Researcher: The target is a DUF3718 domain-containing protein from Gammaproteobacteria, possibly one domain of it.
Target sequence: MIKPIMGMMFLSATSVVNATEHDRMTRYCTAHADMTSTVFGLRKVEGVSLASFISQVEASGKNLNSNTRYFFTHAYNVPIKYSKKQVFDSAYELCFSSYDSLVAKK
Binder, the first parent sequence: MSEADKREVLEAIRALDKVVRTVLSDPSTPPDVRELAFEWLDVLFDLLDEILKKYPEFKELRPEFERVYRRFRRYYRKYIERQ

Predicted starting complex, target first:
């Protein structure tokens, strides 16, 4: 029988199941970077115009919030000679450094 | 219209599926992260659908797209349209 001891870390696998903020950021930024590198790959497909597509989405009434617009803009502005991995890595790093701003803007 | 173009589209379909499988399907995903992923995926599935409709040479990718899109729609109904 272990008495609860305030401030001691004897609780293994405690019911504190919330991910740490770092873990939350990692999950979000991984998905965000996956999407950014994906859009970058599609930018290379002949006949695909991301600008035209974005205009079409906005005309349809879908909400293209600043978060969504952000990864389209990033994917469109990087040099086309980058690899998808380079785009993923740059988007991931930027997402981490801008996390509070990105998540706050829905 | 190259084989490289087809590969990019197929890789895009699979990347969206990865986000569905790793973010939407995981109950531990924070609700705000899940909601943002729904918004991204909805837009990107529309983009892929437009690409597949516009270019007949991508027709063979339609079954894979539909399979992934059905999985996305299942989670969309569960978390967004729940009635």
């Amino acid at each position: 029988m272990i008495k609860p001891i305030m401030g001691m870390m004897f609780l293994s696998a405690t019911s504190v199941v919330n991910a740490t903020e770092h873990d939350r950021m990692t999950r979000y930024c991984t998905a965000h970077a996956d999407m950014t590198s994906t859009v970058f790959g599609l930018r290379k497909v002949e006949g695909v115009s991301l600008a035209s597509f974005i205009s079409q989405v906005e005309a349809s009434g879908k909400n293209l919030n600043s978060n969504t617009r952000y990864f389209f803009t990033h994917a469109y502005n990087v040099p086309i000679k980058y690899s998808k991995k380079q785009v993923f890595d740059s988007a991931y790093e930027l997402c981490f450094s801008s996390y509070d701003s990105l998540v706050a803007k829905k | 219209m190259s084989e490289a173009d087809k590969r990019e589209v197929l890789e895009a379909i699979r990347a969206l599926d990865k986000v569905v499988r790793t973010v939407l399907s995981d109950p531990s995903t924070p609700p705000d992260v899940r909601e943002l992923a729904f918004e991204w995926l909805d837009v990107l599935f529309d983009l892929l659908d437009e690409i597949l409709k516009k270019y007949p040479e991508f027709k063979e990718l339609r079954p894979e797209f539909e399979r992934v899109y059905r999985r996305f729609r299942r989670y969309y109904r569960k978390y967004i349209e729940r009635q």
Structures and rankings here are all computed; nobody has measured binding. The first variant combines serine 28 to lysine, leucine 36 to proline and isoleucine 51 to leucine. In the binder, Ser28 sits in a loop and hydrogen-bonds to the target's Arg27, while Leu36 and Ile51, both in helix 2, rest against the target's Tyr28 and its Leu42 and Val48. What happens?

Modeller: Predicted affinity rises clearly, so this variant becomes the parent sequence. Lys28 has no steady partner, Pro36 still meets Tyr28, and Leu51 keeps Val48 but not Leu42. These contacts don't explain the gain, and the three mutations can't be separated.

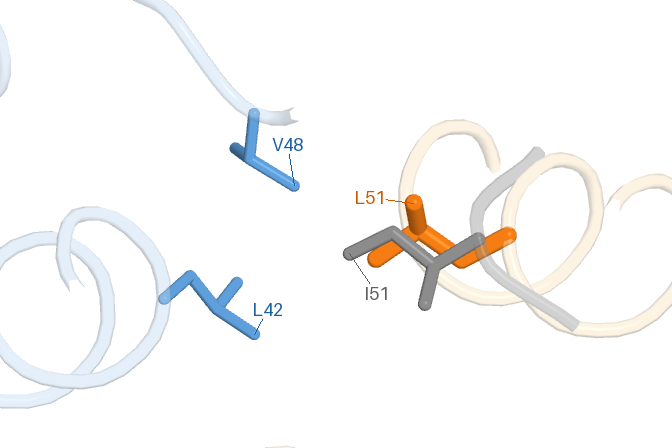
Isoleucine 51 to leucine, with the old side chain gray, the new one orange and the target's Leu42 and Val48 blue. Here and below, any dashes link polar atoms that lie close in one sampled model; the discussion ignores those that don't recur across predictions.

Researcher: Next, valine 43 to isoleucine, leucine 47 to valine and proline 56 to glutamate. Binder Val43 lies against the target's Val57, Leu64 and Phe72; Leu47 meets its Phe53 and Gln56; Pro56 has no steady contact.

Modeller: Predicted affinity holds level, and the parent sequence stays. Ile43 trades Leu64 for Thr68, Val47 keeps only Phe53, and Glu56 touches nothing steadily. Probably the swaps are tolerated because positions 43 and 47 remain oily.

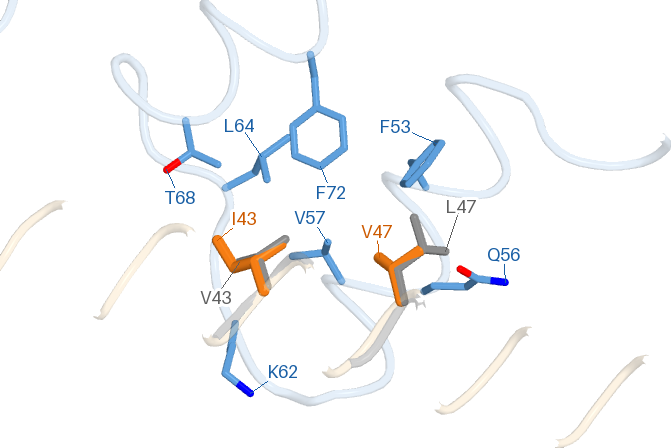
Valine 43 to isoleucine and leucine 47 to valine, near the target's Phe53, Val57, Leu64 and Phe72.

Researcher: Now glutamate 8 to lysine, aspartate 26 to glutamine and aspartate 46 to proline. In helix 1, Glu8 touches the target's Gly41 and Val45 and forms a salt bridge with its Lys84. Asp26 pairs with Arg27, and Asp46 with Lys62.

Modeller: This one is strongly disfavored by the calculation and is not carried forward. Lys8 now lies against Lys44 and Val45, Gln26 has only a faint contact with Arg27, and Pro46 has none that lasts. The likely problem is charge: acids facing basic target residues are gone, and at position 8 a positive charge replaces one.

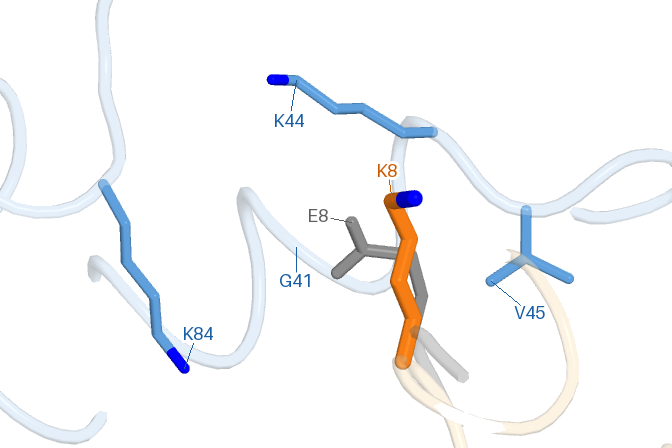
Glutamate 8 to lysine, beside the target's Gly41, Lys44, Val45 and Lys84.

Researcher: Then valine 19 to asparagine, tryptophan 40 to methionine and leucine 51 to tryptophan. Val19 touches the target's Asp34, and Leu51 its Val48. Trp40, in the middle of helix 2, covers Tyr28, Ala31, His32, Met35, Thr68 and Phe71.

Modeller: Predicted affinity falls, and the parent sequence stands. Asn19 hydrogen-bonds to Asp34, and Trp51 reaches Leu42, Val45 and Val48, yet neither offsets the drop. Met40 loses Thr68; giving up the broad aromatic ring may be the cost, though the variant doesn't isolate it.

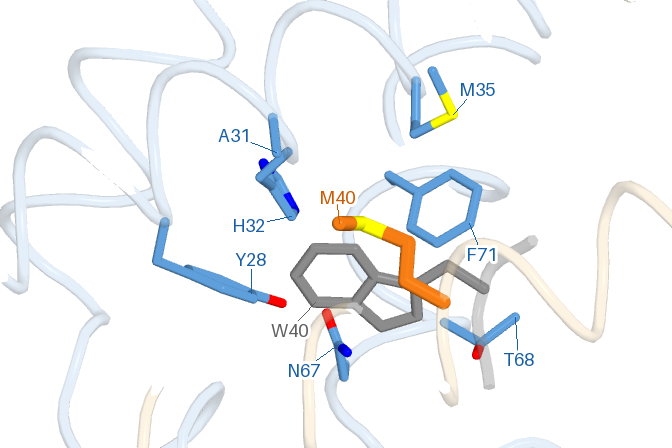
Tryptophan 40 to methionine, among the target's Tyr28, Ala31, His32, Met35 and Phe71.

Researcher: What about aspartate 32 to glutamate, aspartate 46 to glutamate and leucine 47 to valine? Asp32 pairs with the target's Arg24, Asp46 with its Lys62, and Leu47 meets Phe53 and Gln56.

Modeller: The calculation sees no real difference, so the parent sequence is kept. Glu32 makes only passing contact with Arg24 and Tyr28. Glu46 keeps its salt bridge with Lys62 and adds a hydrogen bond to Ser60, while Val47 keeps Phe53. Conserving the negative charges probably helps hold things even.

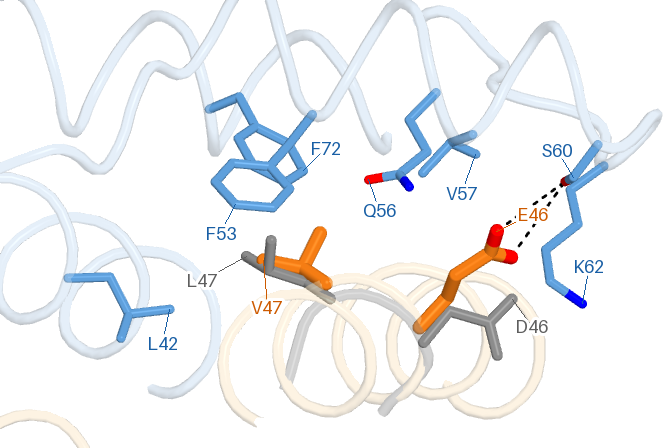
Aspartate 46 to glutamate and leucine 47 to valine, near the target's Phe53, Ser60 and Lys62.

Researcher: Next come glutamate 8 to serine, leucine 41 to glutamate and leucine 44 to arginine. Glu8 has the contacts already described. Leu41 meets the target's Met35, and Leu44 meets Met35, Val39, Phe53 and Phe72.

Modeller: Predicted affinity falls sharply; the parent sequence is unchanged. The model can't place this complex reliably, so no new contacts can be read. Two charged side chains facing an oily surface are a plausible cause, along with the lost acid at position 8.

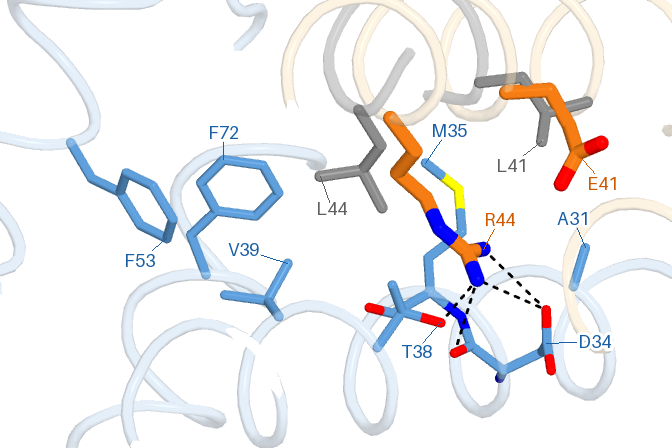
Leucine 44 to arginine and leucine 41 to glutamate, facing the target's Met35, Val39, Phe53 and Phe72.

Researcher: Position 44 again: leucine 44 to glycine, with proline 36 to asparagine and glutamate 39 to glutamine. Pro36 touches the target's Tyr28, and Glu39 hydrogen-bonds to its Asn65.

Modeller: Predicted affinity is essentially unchanged, and the parent sequence remains. Asn36 still touches Tyr28 and Gln39 still hydrogen-bonds to Asn65, as a polar side chain can. Gly44 loses all its steady contacts, and why that costs nothing overall isn't clear from the model.

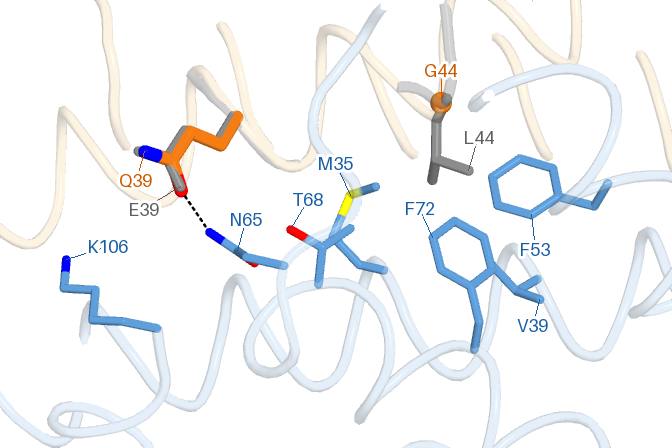
Leucine 44 to glycine and glutamate 39 to glutamine, near the target's Met35, Val39, Asn65 and Phe72.

Researcher: Consider valine 33 to tyrosine, tryptophan 40 to tyrosine and valine 43 to threonine. Val33 rests on the target's Arg27 and Tyr28; Trp40 and Val43 have the neighbors given earlier.

Modeller: It is heavily disfavored by the calculation and goes no further. Tyr33 gains hydrogen bonds to the target's Glu21 and Tyr99, but Tyr40 loses Tyr28, Ala31 and His32. Thr43 exchanges Val57 for Phe53. The smaller ring at position 40 may cover too little, although any of the three could contribute.

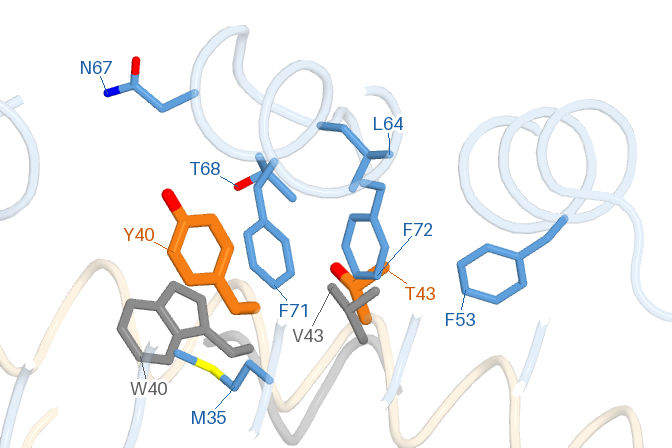
Tryptophan 40 to tyrosine and valine 43 to threonine, near the target's Met35, Phe53, Leu64, Thr68 and Phe72.

Researcher: Now methionine 1 to phenylalanine, leucine 16 to valine and leucine 48 to arginine. Met1 touches the target's Glu46, Leu16 its Met35, and Leu48 its Leu42.

Modeller: Predicted affinity drops by a wide margin, leaving the parent sequence in place. Phe1 reaches Val45 as well as Glu46, Val16 keeps only a trace of contact with Met35, and Arg48 finds no steady partner. A charged side chain in place of an oily one opposite Leu42 is a likely contributor.

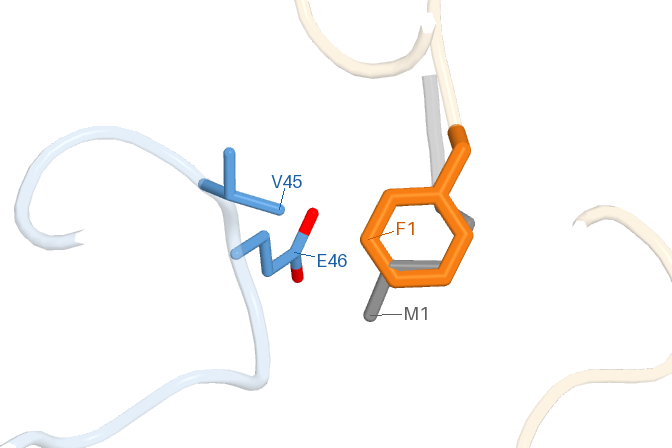
Methionine 1 to phenylalanine, beside the target's Val45 and Glu46.

Researcher: Leucine 16 to valine returns, this time with alanine 15 to asparagine and glutamate 50 to valine. Ala15 touches the target's Thr38, and Glu50 its Gln56.

Modeller: Predicted affinity stays about where it was, as does the parent sequence. Asn15 still meets Thr38, Val50 still meets Gln56, and Val16 has only slight contact with Thr38. Valine at position 16 is therefore tolerable in this setting, perhaps because it remains oily.

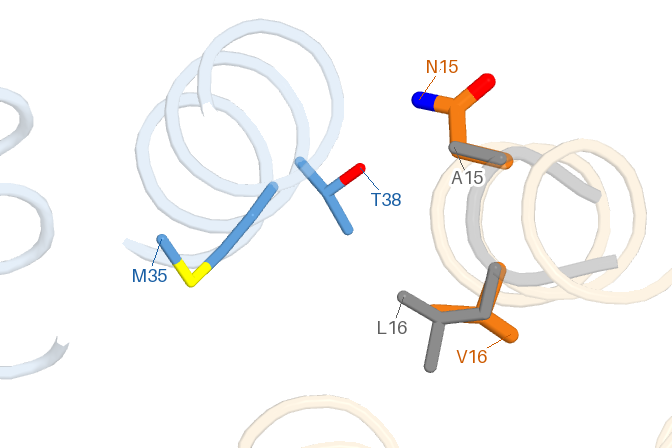
Alanine 15 to asparagine and leucine 16 to valine, near the target's Met35 and Thr38.

Researcher: The next set is glutamate 8 to proline, leucine 16 to isoleucine and lysine 18 to tyrosine. Lys18 forms a salt bridge with the target's Asp34.

Modeller: The calculation marks this variant down severely, and the parent sequence stays. Pro8 touches only Val45, Ile16 has a weak contact with Met35, and Tyr18 hardly meets Asp34. Two salt bridges vanish with the charges at positions 8 and 18, which probably matters.

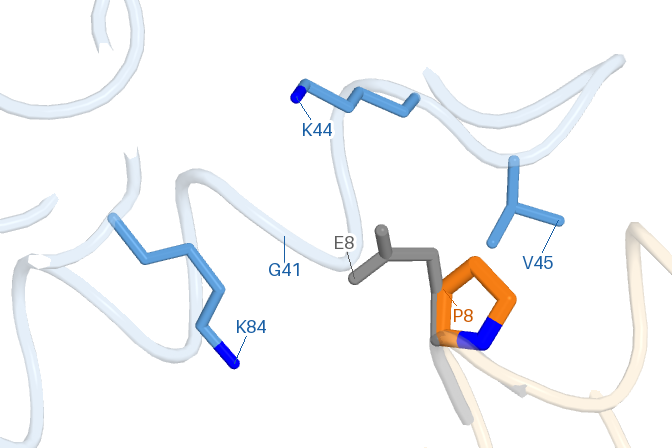
Glutamate 8 to proline, beside the target's Gly41, Lys44, Val45 and Lys84.

Researcher: And glutamate 39 to proline, aspartate 42 to valine and aspartate 46 to glutamate? Asp42 and Asp46 both pair with the target's Lys62, while Glu39 hydrogen-bonds to Asn65.

Modeller: Predicted affinity falls, so the parent sequence carries on. Val42 touches Lys62 without a salt bridge, Glu46 has only a marginal contact with it, and Pro39 loses the hydrogen bond. Weaker charge pairing at Lys62 is the likeliest reason.

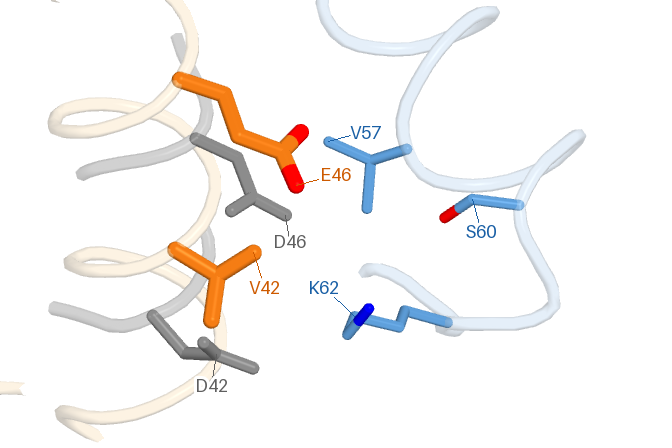
Aspartate 46 to glutamate and aspartate 42 to valine, near the target's Val57, Ser60 and Lys62.

Researcher: Here all three mutations stay oily: valine 9 to leucine, valine 33 to methionine and leucine 51 to valine. Val9 has slight contact with the target's Leu42 and Val45.

Modeller: Even so, predicted affinity falls steeply, and the parent sequence is retained. Leu9 grazes Leu42, Met33 meets Arg24 and Tyr28 instead of Arg27 and Tyr28, and Val51 keeps Val48. Asp32 loses its salt bridge with Arg24, but the contacts don't account for so large a drop.

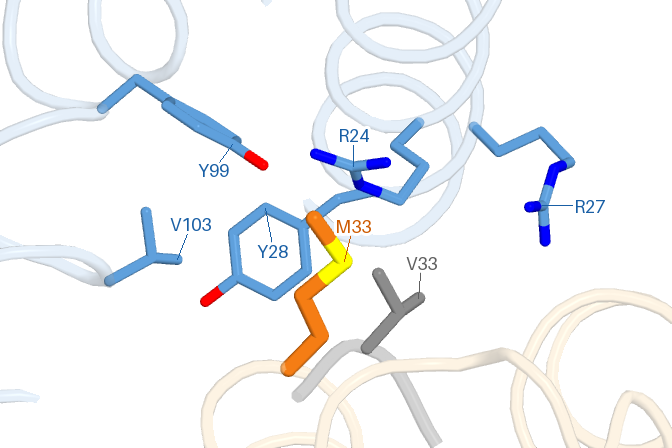
Valine 33 to methionine, near the target's Arg24, Arg27 and Tyr28.

Researcher: Next, alanine 12 to lysine, leucine 16 to glutamine and glutamate 50 to aspartate. Ala12 lies against the target's Leu42.

Modeller: This variant is strongly disfavored, and the parent sequence holds. The whole pose shifts: Lys12 lies against Val45, Gln16 only brushes Thr38, Asp50 has no steady contact, and Glu8 loses its salt bridge with Lys84. A bulky charge where small Ala12 sat is a reasonable suspect.

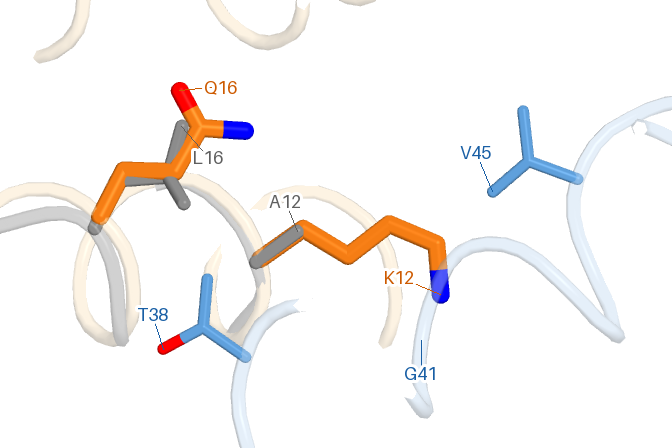
Alanine 12 to lysine and leucine 16 to glutamine, with the old binder laid onto the new pose, near the target's Thr38, Gly41 and Val45.

Researcher: Then glutamate 11 to tyrosine, leucine 44 to phenylalanine and tyrosine 55 to aspartate. Glu11 pairs with the target's Lys84, and Tyr55 lightly contacts its Glu46 and Gly47.

Modeller: Predicted affinity falls a long way, with no change of parent sequence. Tyr11 scarcely meets Lys84, Phe44 gains Thr38 but loses Phe53, and Asp55 has no lasting contact. A negative charge introduced near Glu46 may hurt, but the mutations remain entangled.

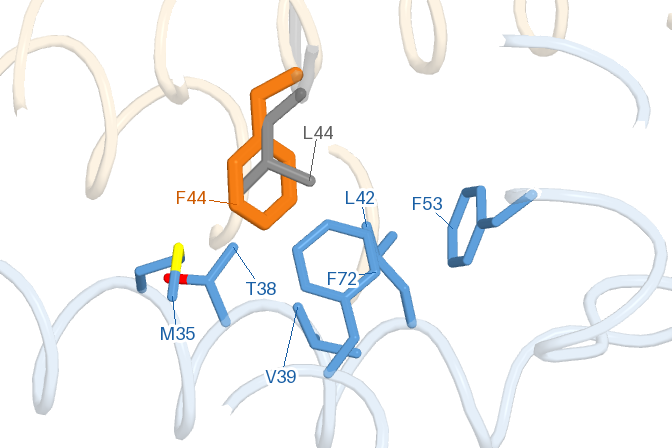
Leucine 44 to phenylalanine, among the target's Met35, Thr38, Val39, Phe53 and Phe72.

Researcher: Position 11 again: glutamate 11 to methionine, with aspartate 32 to glutamate and leucine 41 to valine.

Modeller: There is no meaningful change in predicted affinity, and the parent sequence stays. Met11 has little contact with Lys84 and Val41 loses Met35, but Glu32 keeps the salt bridge with Arg24, as its matching charge allows.

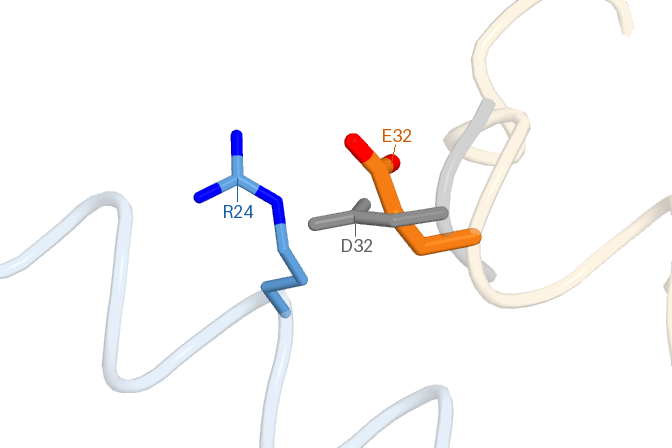
Aspartate 32 to glutamate, facing the target's Arg24.

Researcher: Now threonine 22 to tryptophan, valine 23 to threonine and leucine 47 to lysine. Thr22 and Val23 have only slight contacts, with the target's Arg27 and Ala31. Leu47 meets Phe53 and Gln56.

Modeller: This variant is favored by the calculation, a clear rise, and becomes the new parent sequence. Lys47 forms a salt bridge with Glu46 while keeping Phe53; Lys54 also pairs with Glu46, and Glu8 adds Lys44. Trp22 has no steady contact, and Thr23 hardly touches Ala31. Opposite charge at Glu46 likely helps, though position 47 wasn't changed alone.

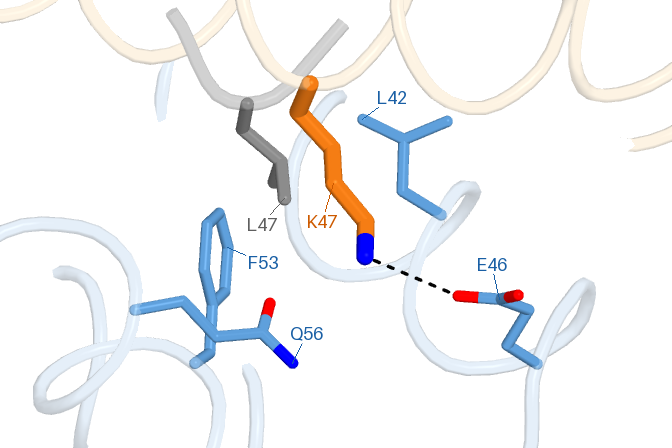
Leucine 47 to lysine, near the target's Glu46, Phe53 and Gln56.

Researcher: On that parent sequence, try glutamate 8 to glutamine, leucine 16 to lysine and valine 33 to alanine. Glu8 now pairs with both Lys44 and Lys84, and Leu16 has slight contact with Thr38.

Modeller: Predicted affinity falls heavily, and the mutations are dropped. Gln8 keeps Gly41 and Val45 and hydrogen-bonds to Lys84, but has no charge to offer either lysine. Lys16 gains a salt bridge with Asp34, and Ala33 retains only Tyr28. The lost charge at position 8 is a plausible cause.

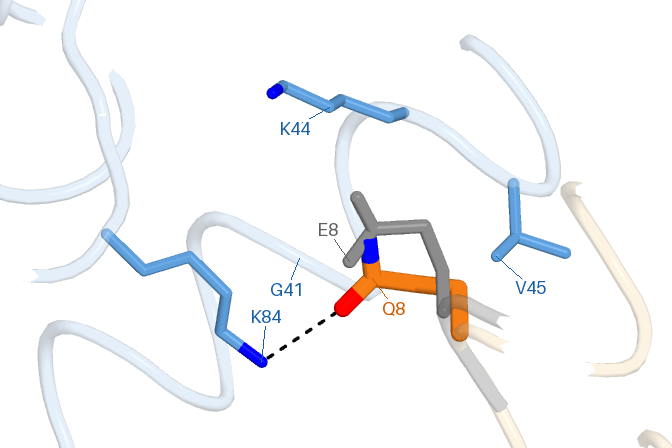
Glutamate 8 to glutamine, beside the target's Gly41, Lys44, Val45 and Lys84.

Researcher: Next, glutamate 8 to aspartate, lysine 47 to isoleucine and tyrosine 55 to lysine. Tyr55 now hydrogen-bonds to the target's Glu46.

Modeller: Predicted affinity falls, and the parent sequence stands. Asp8 makes only faint contacts with its old neighbors, Ile47 keeps Phe53 but not the salt bridge, and Lys55 hydrogen-bonds to the backbone of Glu46. Aspartate is shorter than glutamate, which may explain the weaker contacts at position 8.

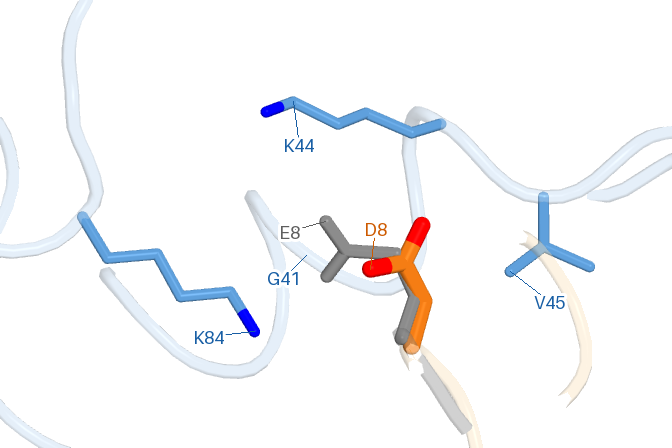
Glutamate 8 to aspartate, beside the target's Gly41, Lys44, Val45 and Lys84.

Researcher: Which sequence is best overall?

Modeller: The parent sequence that just survived. It carries lysine 28, proline 36, leucine 51, tryptophan 22, threonine 23 and lysine 47, and its predicted affinity is far above the starting design's.
Best sequence: MSEADKREVLEAIRALDKVVRWTLSDPKTPPDVREPAFEWLDVLFDKLDELLKKYPEFKELRPEFERVYRRFRRYYRKYIERQ

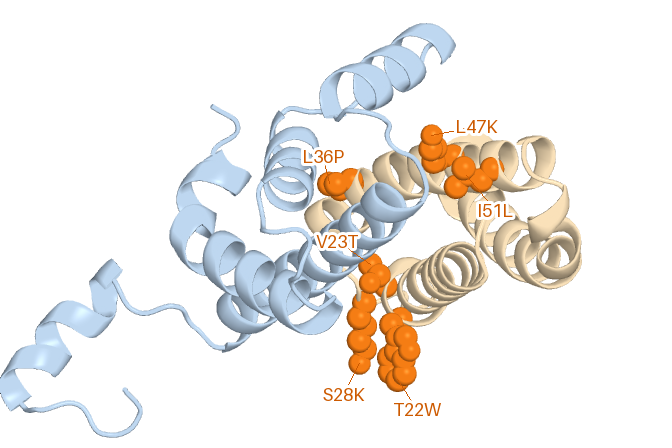
The whole complex, target pale blue and binder pale orange, with side chains that differ from the start as orange spheres.

Researcher: So what does this target want from a binder?

Modeller: The predictions favor an oily center ringed by matched charges. At position 40, keep tryptophan against Tyr28, Ala31 and Met35: both replacements came with losses. Keep valine at 33, where tyrosine, methionine and alanine all accompanied large drops. Position 44 is less clear, since glycine was tolerated, but arginine and phenylalanine appeared in poor variants.

Around the center, position 8 wants glutamate for Lys44 and Lys84; all five substitutes coincided with a fall, even aspartate. Acids at 42 and 46 suit Lys62, and at 32 either acid serves Arg24. Lysine at 47 suits Glu46, while valine there was neutral. Glutamate 11 seems dispensable, as methionine was tolerated.

Avoid reversing the charge at 8, and be wary of placing charges at 12, 41, 44 or 48, where the target's surface is largely oily. Nearly all these lessons come from mutations made together, so they are leanings rather than proofs.